# Reading an antibody interface on ribosomal protein uL29

The target is the large ribosomal subunit protein uL29 from Gluconobacter oxydans, and the binder is an antibody Fv.

Target sequence: MADTYKPADLRAKSEDELNALLLDLKREQINHRFSAATGQSENTSRVKVVRRAVARIKTLAHQSKNRAGAKTSAAKS

Starting binder: VH: EVQLVQSGAEVKKPGESLKISCKGSGYSFTDDLLGWVRQMPGKGLEWMGIIDPNKGATRYSPSFQGQVTISADKSISTAYLQWSSLKASDTAMYYCARGPGDDEENAFWGQGTLVTVSS VL: DIVMTQSPDSLAVSLGERATINCKSSQSVIYEDDGDVDLAWYQQKPGQPPKLLIYWDFLRPSGVPDRFSGSGSGTDFTLTISSLQAEDVAVYYCQQYLDFDFTFGQGTKVEIK

Modelled complex:
Amino acid sequence: MADTYKPADLRAKSEDELNALLLDLKREQINHRFSAATGQSENTSRVKVVRRAVARIKTLAHQSKNRAGAKTSAAKS
Amino acid sequence: EVQLVQSGAEVKKPGESLKISCKGSGYSFTDDLLGWVRQMPGKGLEWMGIIDPNKGATRYSPSFQGQVTISADKSISTAYLQWSSLKASDTAMYYCARGPGDDEENAFWGQGTLVTVSS
Amino acid sequence: DIVMTQSPDSLAVSLGERATINCKSSQSVIYEDDGDVDLAWYQQKPGQPPKLLIYWDFLRPSGVPDRFSGSGSGTDFTLTISSLQAEDVAVYYCQQYLDFDFTFGQGTKVEIK
């Protein structure tokens, strides 16, 4: 469960699927922030997993926009 | 498919109590924060407070702290806003809403409950 | 608490022209841990509940026309309607959700000139 956000699995998802997942994860982050702000117990391991997942998805979205076909074939010079 | 359905319009007198409801369906009610928003006639939106429906934790806007009570019954996926003693200035439209950043775009406000308090 | 101030209070724009609505926060609405802009914009048409237009780092939800865009930094934010349509006549609100007070701006009414 905690490792369902592996980079390979994320790369297999469409842009629409990544956007939907990103929105779900952001909602979960807001819930965790509220729990912390009201002195409620929260799962700190899950907080870290979600933070990492969001960062990975944002990185993939940025790479996809900026790097259509460029990276591995452009070696030289 | 995601819906927030609020209880019907209310006509009350000053000093009466009132409890209005917001029932969520089409999503896991306990997974999202839920808030209440007031809109007085001809005025803007005012955030009243928020609840974690799973844990029952609440946070009120300073203007509404002590003025209303927000609660939830997760067994029936329903949140509540209640007054112990209504004032004429409580006349307004009241909305329940899931917070920004949820996963079901634009389907996240209840239809509103009009509360009219007059002698 | 974070105060949100919109300008102008009302705005008249010709069909097909650009409408610009400003929102200023009394303090930064950038979440320190991730740098996200915790600001939303809502549209409210008469007799209807508000509708989310822009949230989280100026993202536009599915189903919101691409003529709506958000921009800004720190404390100064803008909602832009690139080509005003008749159905865009409404009141627009900004909201911060950085702290759990979730304050709204006072609203900006957009009308056809």
């Amino acid at each position: 469960m905690a490792d369902t956000y592996k980079p390979a699995d994320l790369r297999a998802k469409s842009e629409d699927e990544l956007n939907a997942l990103l929105l779900d994860l952001k909602r979960e982050q807001i819930n965790h922030r509220f729990s912390a702000a009201t002195g409620q117990s929260e799962n700190t391991s899950r907080v870290k997993v979600v933070r990492r997942a969001v960062a990975r998805i944002k990185t993939l979205a940025h790479q996809s926009k900026n790097r259509a076909g460029a990276k591995t074939s452009a070696a030289k010079s | 498919e995601v819906q927030l359905v609020q209880s019907g319009a209310e006509v009350k007198k000053p000093g009466e109590s009132l409890k209005i409801s917001c029932k969520g369906s089409g999503y896991s009610f306990t997974d999202d924060l839920l808030g209440w928003v007031r809109q007085m006639p001809g005025k803007g939106l005012e955030w009243m407070g928020i609840i974690d429906p799973n844990k029952g934790a609440t946070r009120y806007s300073p203007s509404f702290q002590g003025q209303v009570t927000i609660s939830a019954d997760k067994s029936i996926s329903t949140a509540y806003l209640q007054w112990s003693s209504l004032k004429a200035s409580d006349t307004a439209m009241y909305y329940c809403a899931r917070g920004p950043g949820d996963d079901e775009e634009n389907a996240f406000w209840g239809q509103g409950t009009l509360v009219t308090v007059s002698s | 608490d974070i105060v949100m101030t919109q300008s102008p209070d009302s705005l008249a724009v010709s069909l097909g022209e650009r409408a610009t609505i400003n929102c200023k926060s009394s303090q930064s609405v950038i979440y320190e841990d991730d740098g996200d802009v915790d600001l939303a914009w809502y549209q409210q048409k008469p007799g209807q509940p508000p509708k989310l237009l822009i949230y989280w780092d100026f993202l536009r939800p599915s189903g919101v026309p691409d003529r709506f865009s958000g921009s800004g930094s720190g404390t100064d934010f803008t909602l832009t309607i690139s080509s005003l349509q008749a159905e865009d006549v409404a009141v627009y609100y900004c909201q911060q959700y950085l702290d759990f007070d979730f304050t709204f701006g006072q609203g900006t009414k957009v009308e056809i000139k």

Every structure and outcome below is a computer model's view of the interface, not a laboratory measurement. Binder residues are numbered sequentially along each chain, not by an antibody scheme.

## CDR-H1 and its neighbours, facing R27 and F34

The first candidate combines heavy-chain D32→Y, L33→S and G101→W. In the parent sequence, D32 forms a salt bridge with the target's R27, L33 lies against the target's N31 and F34, and G101, in CDR-H3, grazes L23 and R27. Carrying these three edits, the binder is predicted to attach to the target less firmly, so the parent sequence stays. The model cannot place the new side chains with confidence. One plausible reason is that serine offers F34 far less nonpolar surface than leucine, but the edits arrive together and their effects cannot be separated.

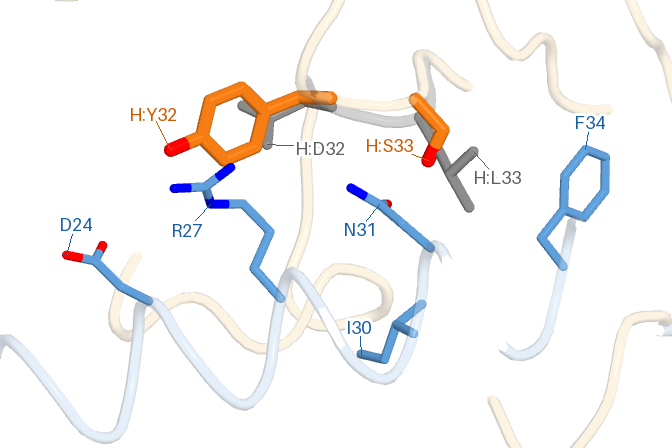
Heavy-chain L33→S and D32→Y, with the old side chains gray, the new ones orange and target residues, including R27, N31 and F34, blue. Each close-up shows one of several predicted models, with close polar atoms joined by dashes; some don't hold up in repeat predictions, and the text doesn't count them.

The next candidate carries heavy-chain D52→L and E105→M with light-chain L98→D. D52, in CDR-H2, rests against the target's F34; E105, in CDR-H3, has no lasting contact; L98, in CDR-L3, gives a backbone hydrogen bond to the target's R33. Relative to the parent sequence, this set makes a poorer binder in the prediction, and it is set aside. None of the new contacts is modelled with confidence, so the structure does not explain the loss.

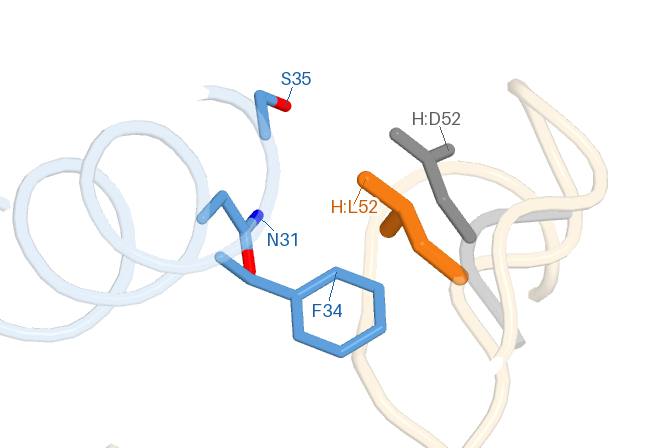
Heavy-chain D52→L beside target residues N31, F34 and S35.

Heavy-chain D32→Y now appears alone. The aspartate it replaces both touches the target's R27 and pairs with its charge. The computed ranking places this candidate above the parent sequence, and Y32 is carried forward. The tyrosine lies against R27, while the binder shifts and heavy-chain R98 no longer sits near that like-charged residue. The salt bridge is gone, yet the prediction improves, perhaps because a broad aromatic ring covers the long arginine side chain well.

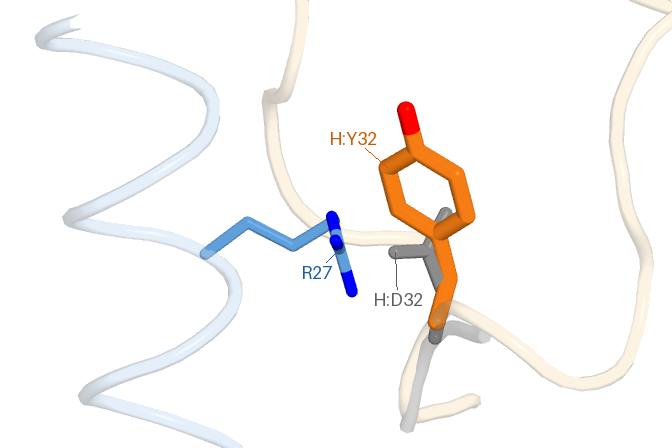
Heavy-chain D32→Y at target R27, with the old binder laid onto the new pose.

## CDR-H3 and the light-chain acids

Heavy-chain G101→Y places a large aromatic side chain where glycine merely brushes the target's L23. With this edit, the binder is expected to hold the target less firmly than the parent sequence, which is retained. The pose moves, and Y101 has only a marginal contact with I30. The listed contacts do not account for the drop.

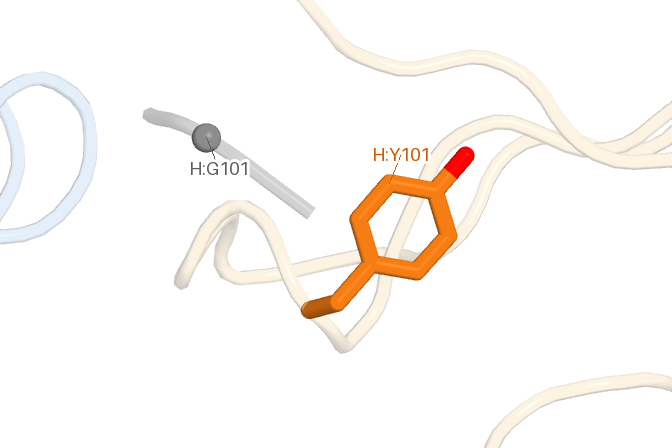
Heavy-chain G101→Y, with no target residue close enough to be drawn.

Another candidate joins heavy-chain G101→A and D103→Y to light-chain D34→Y. G101 still grazes L23, D103 has no steady partner, and D34, in CDR-L1, forms a salt bridge with the target's K26. This combination is predicted to be a much poorer binder of the target than the parent sequence, and it is dropped. No replacement is placed confidently. Tyrosine carries no negative charge to pair with K26, which may contribute, though the two CDR-H3 edits could matter as well.

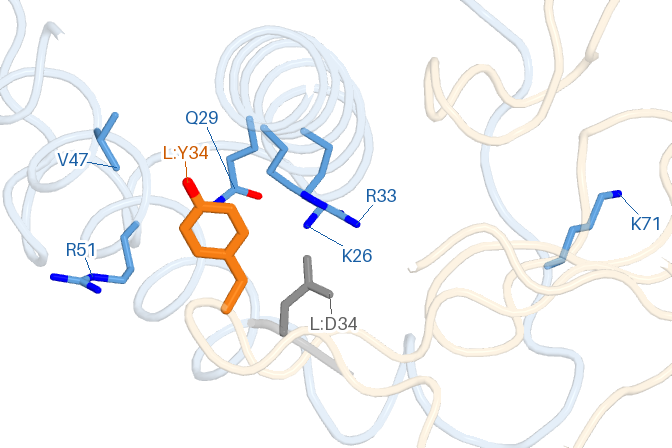
Light-chain D34→Y among target residues including K26, R33 and R51.

Heavy-chain G101→R comes with light-chain D33→A and D57→N. Before the change, G101 brushes L23, D33 sits at the edge of the target's R51, and D57, in CDR-L2, is marginally near K71. The prediction ranks the trio below the parent sequence, which remains the reference. All three new residues lack steady contacts, and light-chain L98 loses its backbone hydrogen bond to R33. Removing two acids and adding a positive charge probably suits this basic surface poorly, but the share of each edit is unknown.

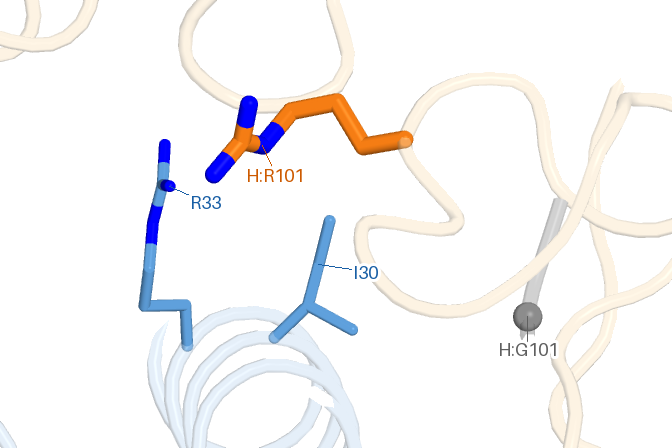
Heavy-chain G101→R near target residues I30 and R33, with the old binder laid onto the new pose.

Heavy-chain D103→E lengthens an acidic side chain that has no steady contact with the target. Carrying it, the binder is predicted to attach with equal firmness, and the parent sequence is kept. The pose shifts, but E103 also lacks a lasting contact. That fits a conservative edit, with the charge unchanged, at a position the target hardly senses here.

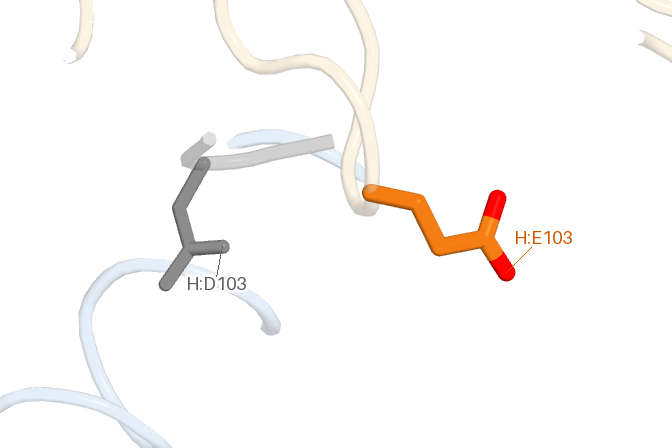
Heavy-chain D103→E, with no target residue close enough to be drawn.

## Nonpolar contacts at F34 and the CDR loops around it

Heavy-chain L33→S is now tested by itself. In the current parent sequence, L33 lies against the target's F34. The edit is predicted to make the binder a far poorer one, and leucine stays. The serine cannot be placed with confidence. Since nothing else changes, the loss belongs to this position: a small polar side chain probably cannot replace leucine's nonpolar surface beside an aromatic ring.

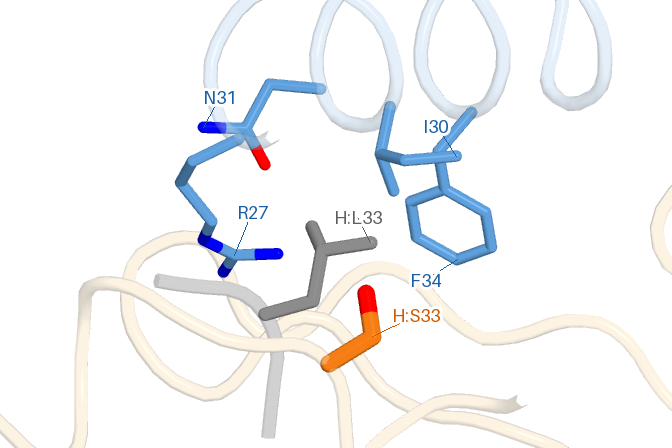
Heavy-chain L33→S beside target residues R27, I30, N31 and F34.

The next set is heavy-chain D102→F with light-chain D57→Q and F100→V. D102 grazes L23, D57 lies at the margin of K71, and F100, in CDR-L3, covers I30, R33, F34 and A37. Modelled scoring places this candidate below the parent sequence, so it is not adopted. F102 gains contact with I30, but V100 reaches only F34 and A37, and Q57 has no steady partner. Valine's smaller surface may explain part of the loss, though the edits are not separated.

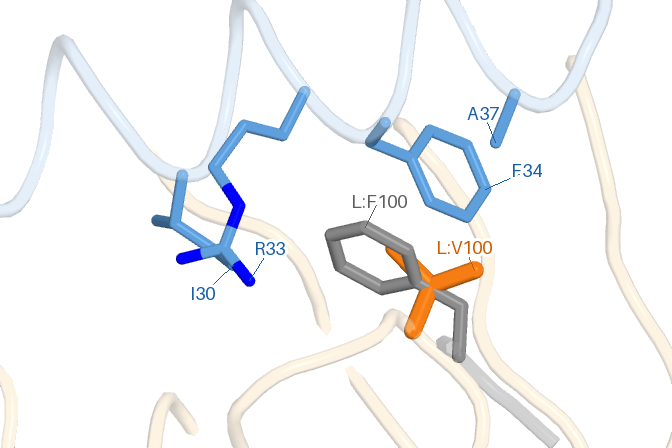
Light-chain F100→V at target residues I30, R33, F34 and A37.

## The light-chain acids and CDR-L2

Three CDR-L1 acids change together: light-chain D33→N, D34→A and D38→Y. D33 sits at the edge of R51, D34 pairs with K26, and D38 pairs with R33. The binder is predicted to grip the target less firmly with these edits, and the parent sequence keeps all three acids. N33 has no steady contact, A34 gives a backbone hydrogen bond to K58, and Y38 rests on I30. The new contacts apparently do not repay the lost negative charge opposite lysine and arginine.

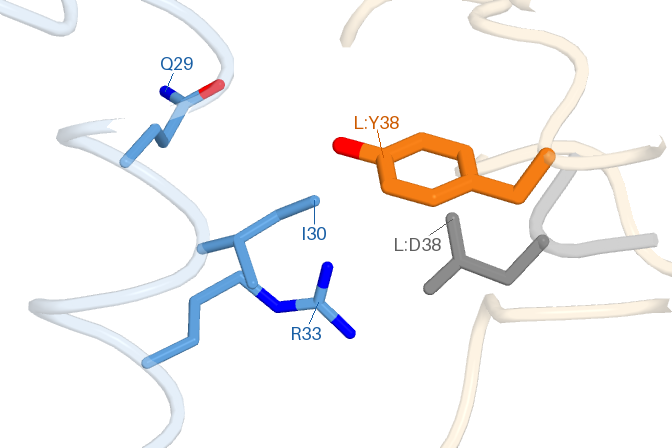
Light-chain D38→Y near target residues Q29, I30 and R33.

Back in CDR-H3, heavy-chain G101→W replaces the glycine that skims L23 with the bulkiest natural side chain. Relative to the parent sequence, it makes a much poorer binder in the prediction and goes no further. The model gives no trustworthy placement for the tryptophan. Its size may be hard to accommodate in this setting, but the contacts cannot confirm that.

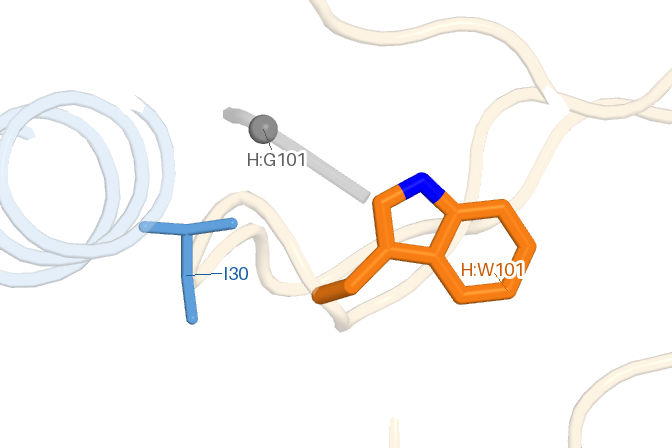
Heavy-chain G101→W near target I30, with the variant laid onto the earlier pose.

A further candidate pairs heavy-chain R59→I with light-chain Y31→V and W56→F. R59, in CDR-H2, lies against F34 and its side chain hydrogen-bonds to the backbone of A37; Y31 covers R33; W56 spans L22, K26 and K58. The expected standing is below the parent sequence, and none of the edits is kept. I59 touches F34 and T38, V31 merely skims R33, and F56 retains only K26. Less side-chain surface on the light chain is a likely contributor, alongside the lost hydrogen bond.

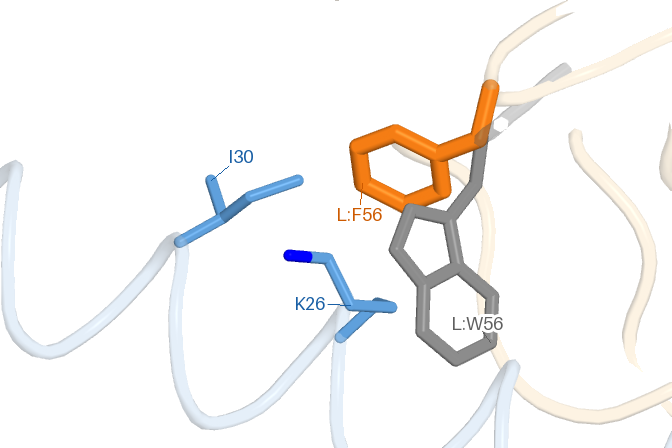
Light-chain W56→F near target residues K26 and I30, with the old binder laid onto the new pose.

## Both chains around R27 and R33

Heavy-chain D31→S and G99→V are combined with light-chain D38→E. D31 gives backbone hydrogen bonds to R27 and N31, G99 has no steady contact, and D38 pairs with R33. Carrying these edits, the binder is predicted to attach more firmly, and all three enter the parent sequence. S31 keeps both backbone bonds, V99 just reaches I30, E38 keeps the salt bridge, and light-chain D34 gains one with K58. The improvement is consistent with preserved anchors plus a new charge pair, but no single edit can claim it.

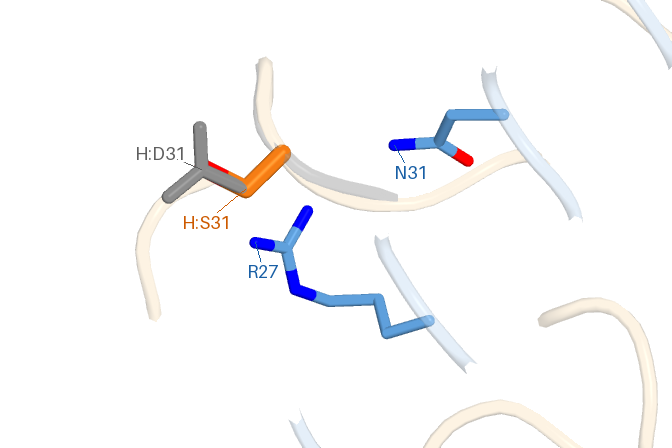
Heavy-chain D31→S beside target residues R27 and N31.

The following candidate has heavy-chain Y32→R with light-chain Y31→F and D33→N. Y32 lies on R27, light-chain Y31 touches Q29 and R33, and D33 now forms a salt bridge with R51. The prediction calls it an equivalent binder, and the parent sequence is unchanged. R32 still lies along R27 despite the like charge, F31 keeps both its neighbours, and N33 only grazes R51. Gains and losses may be cancelling, but the combination hides which.

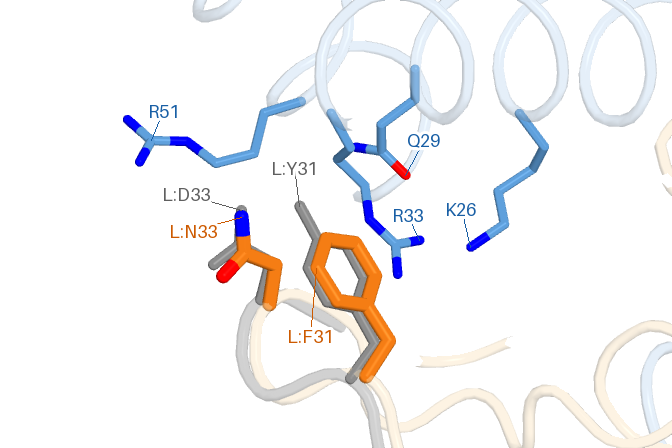
Light-chain Y31→F and D33→N near target residues K26, Q29, R33 and R51.

Heavy-chain L33→M and A57→N join light-chain L98→R. L33 meets N31 and F34; A57, in CDR-H2, meets T38 and Q40; L98 holds R33 through its backbone. Computed scoring puts this set below the parent sequence, which stands. M33 touches I30 and F34, N57 adds a hydrogen bond to T38, and R98 keeps the backbone bond. The contacts look largely preserved, so they do not explain the result; an added positive charge near R33 is one possible cost.

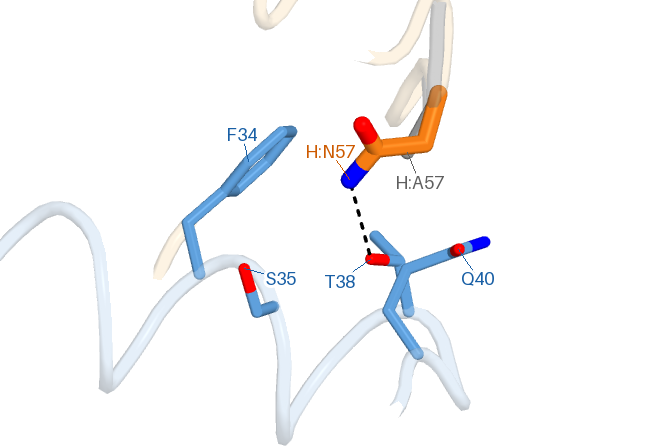
Heavy-chain A57→N beside target residues F34, S35, T38 and Q40.

Heavy-chain S31→Y is grouped with light-chain E38→R and Y55→R. S31 bonds through its backbone to R27 and N31, E38 pairs with R33, and Y55, a framework residue, grazes L23. With this group, the binder is predicted to hold the target less firmly, and the edits are discarded. Y31 keeps only the N31 bond, R38 sits near like-charged K26 and R33, and R55 has no steady contact. Heavy-chain D102 gains a salt bridge with R33, while light-chain D36 loses its bridge to K26. Charge repulsion at R38 is a reasonable suspect, though not an isolated one.

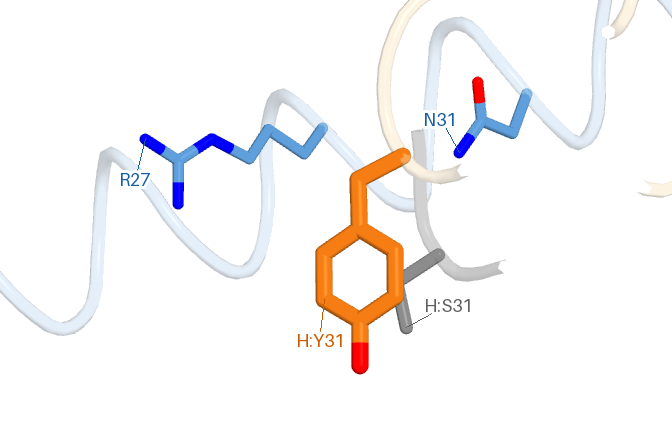
Heavy-chain S31→Y beside target residues R27 and N31.

## The CDR-H2 edge, CDR-H3 and CDR-L2

Heavy-chain K55→N and G101→Y combine with light-chain L59→R. K55 hydrogen-bonds to S35 and to the backbone of S41 and also touches Q40; G101 has no steady contact; L59, in CDR-L2, grazes L23. Relative to the parent sequence, the trio makes a better binder in the prediction, and it is carried forward. N55 only skims S35 and Q40, but Y101 now covers R27 and I30, and R59 hydrogen-bonds to N19. These new contacts may outweigh what K55 gives up, although the edits are not tested separately here.

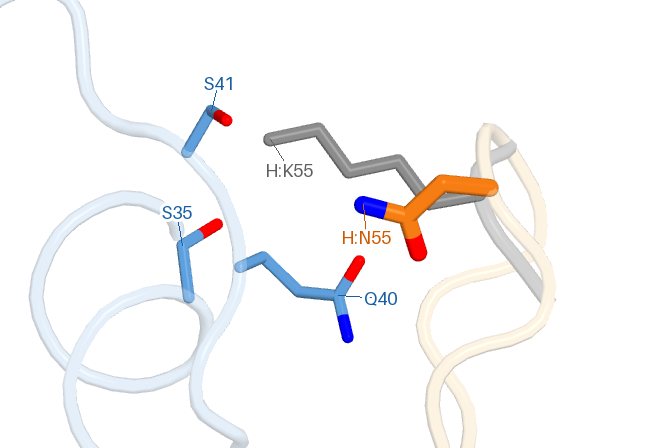
Heavy-chain K55→N beside target residues S35, Q40 and S41.

This last candidate is the overall best, predicted to bind far better than the starting design, with moderate confidence in its modelled interface.

Final binder: VH: EVQLVQSGAEVKKPGESLKISCKGSGYSFTSYLLGWVRQMPGKGLEWMGIIDPNNGATRYSPSFQGQVTISADKSISTAYLQWSSLKASDTAMYYCARVPYDDEENAFWGQGTLVTVSS VL: DIVMTQSPDSLAVSLGERATINCKSSQSVIYEDDGDVELAWYQQKPGQPPKLLIYWDFRRPSGVPDRFSGSGSGTDFTLTISSLQAEDVAVYYCQQYLDFDFTFGQGTKVEIK

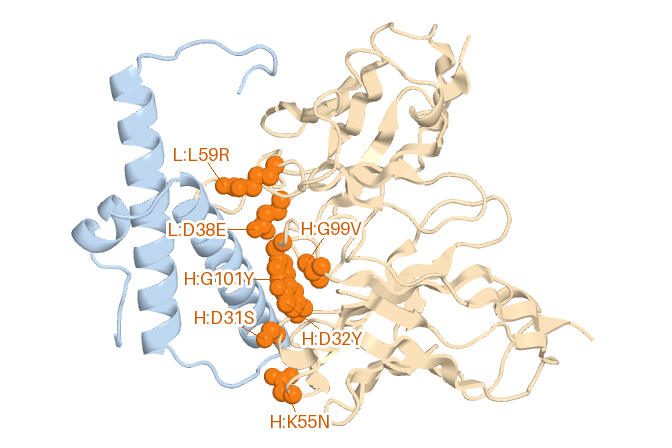
The final complex, with the target pale blue, the binder pale orange and the side chains that differ from the start shown as orange spheres.

## What this target wants from a binder

The predictions favor a nonpolar and aromatic centre flanked by acids. On the heavy chain, position 33 has the clearest demand: leucine against F34, with serine strongly disfavored even alone. Position 32 favors tyrosine over aspartate beside R27; arginine appears there only in a combination that ranks level.

On the light chain, F100, W56 and Y31 supply broad contacts. Smaller replacements at all three occur in weaker combinations, while phenylalanine at 31 appears in an equivalent one, so the ring may matter more than the hydroxyl.

The target's K26, R33, R51 and K58 favor negative partners. Light-chain D34, D36 and E38 fill that role in the final model. Replacing D34 or the acid at 38 with an uncharged or positive residue appears only in poorer combinations, whereas exchanging aspartate for glutamate at 38 belongs to an improved one. D33 is less certain, since asparagine there occurs in both a poorer and an equivalent set. D36 is never edited, so its importance is inferred from contacts alone.

Heavy-chain position 101 depends on context. Tyrosine is predicted to weaken the earlier parent sequence but belongs to the final improvement; tryptophan alone fares far worse. Heavy-chain position 31 holds the target through its backbone, and serine keeps those bonds.

The predictions advise against shrinking the nonpolar contacts, removing several light-chain acids together, or placing new positive charge beside K26 and R33. A positive side chain may still suit the edge: light-chain R59 reaches the uncharged N19, though its own contribution remains unisolated.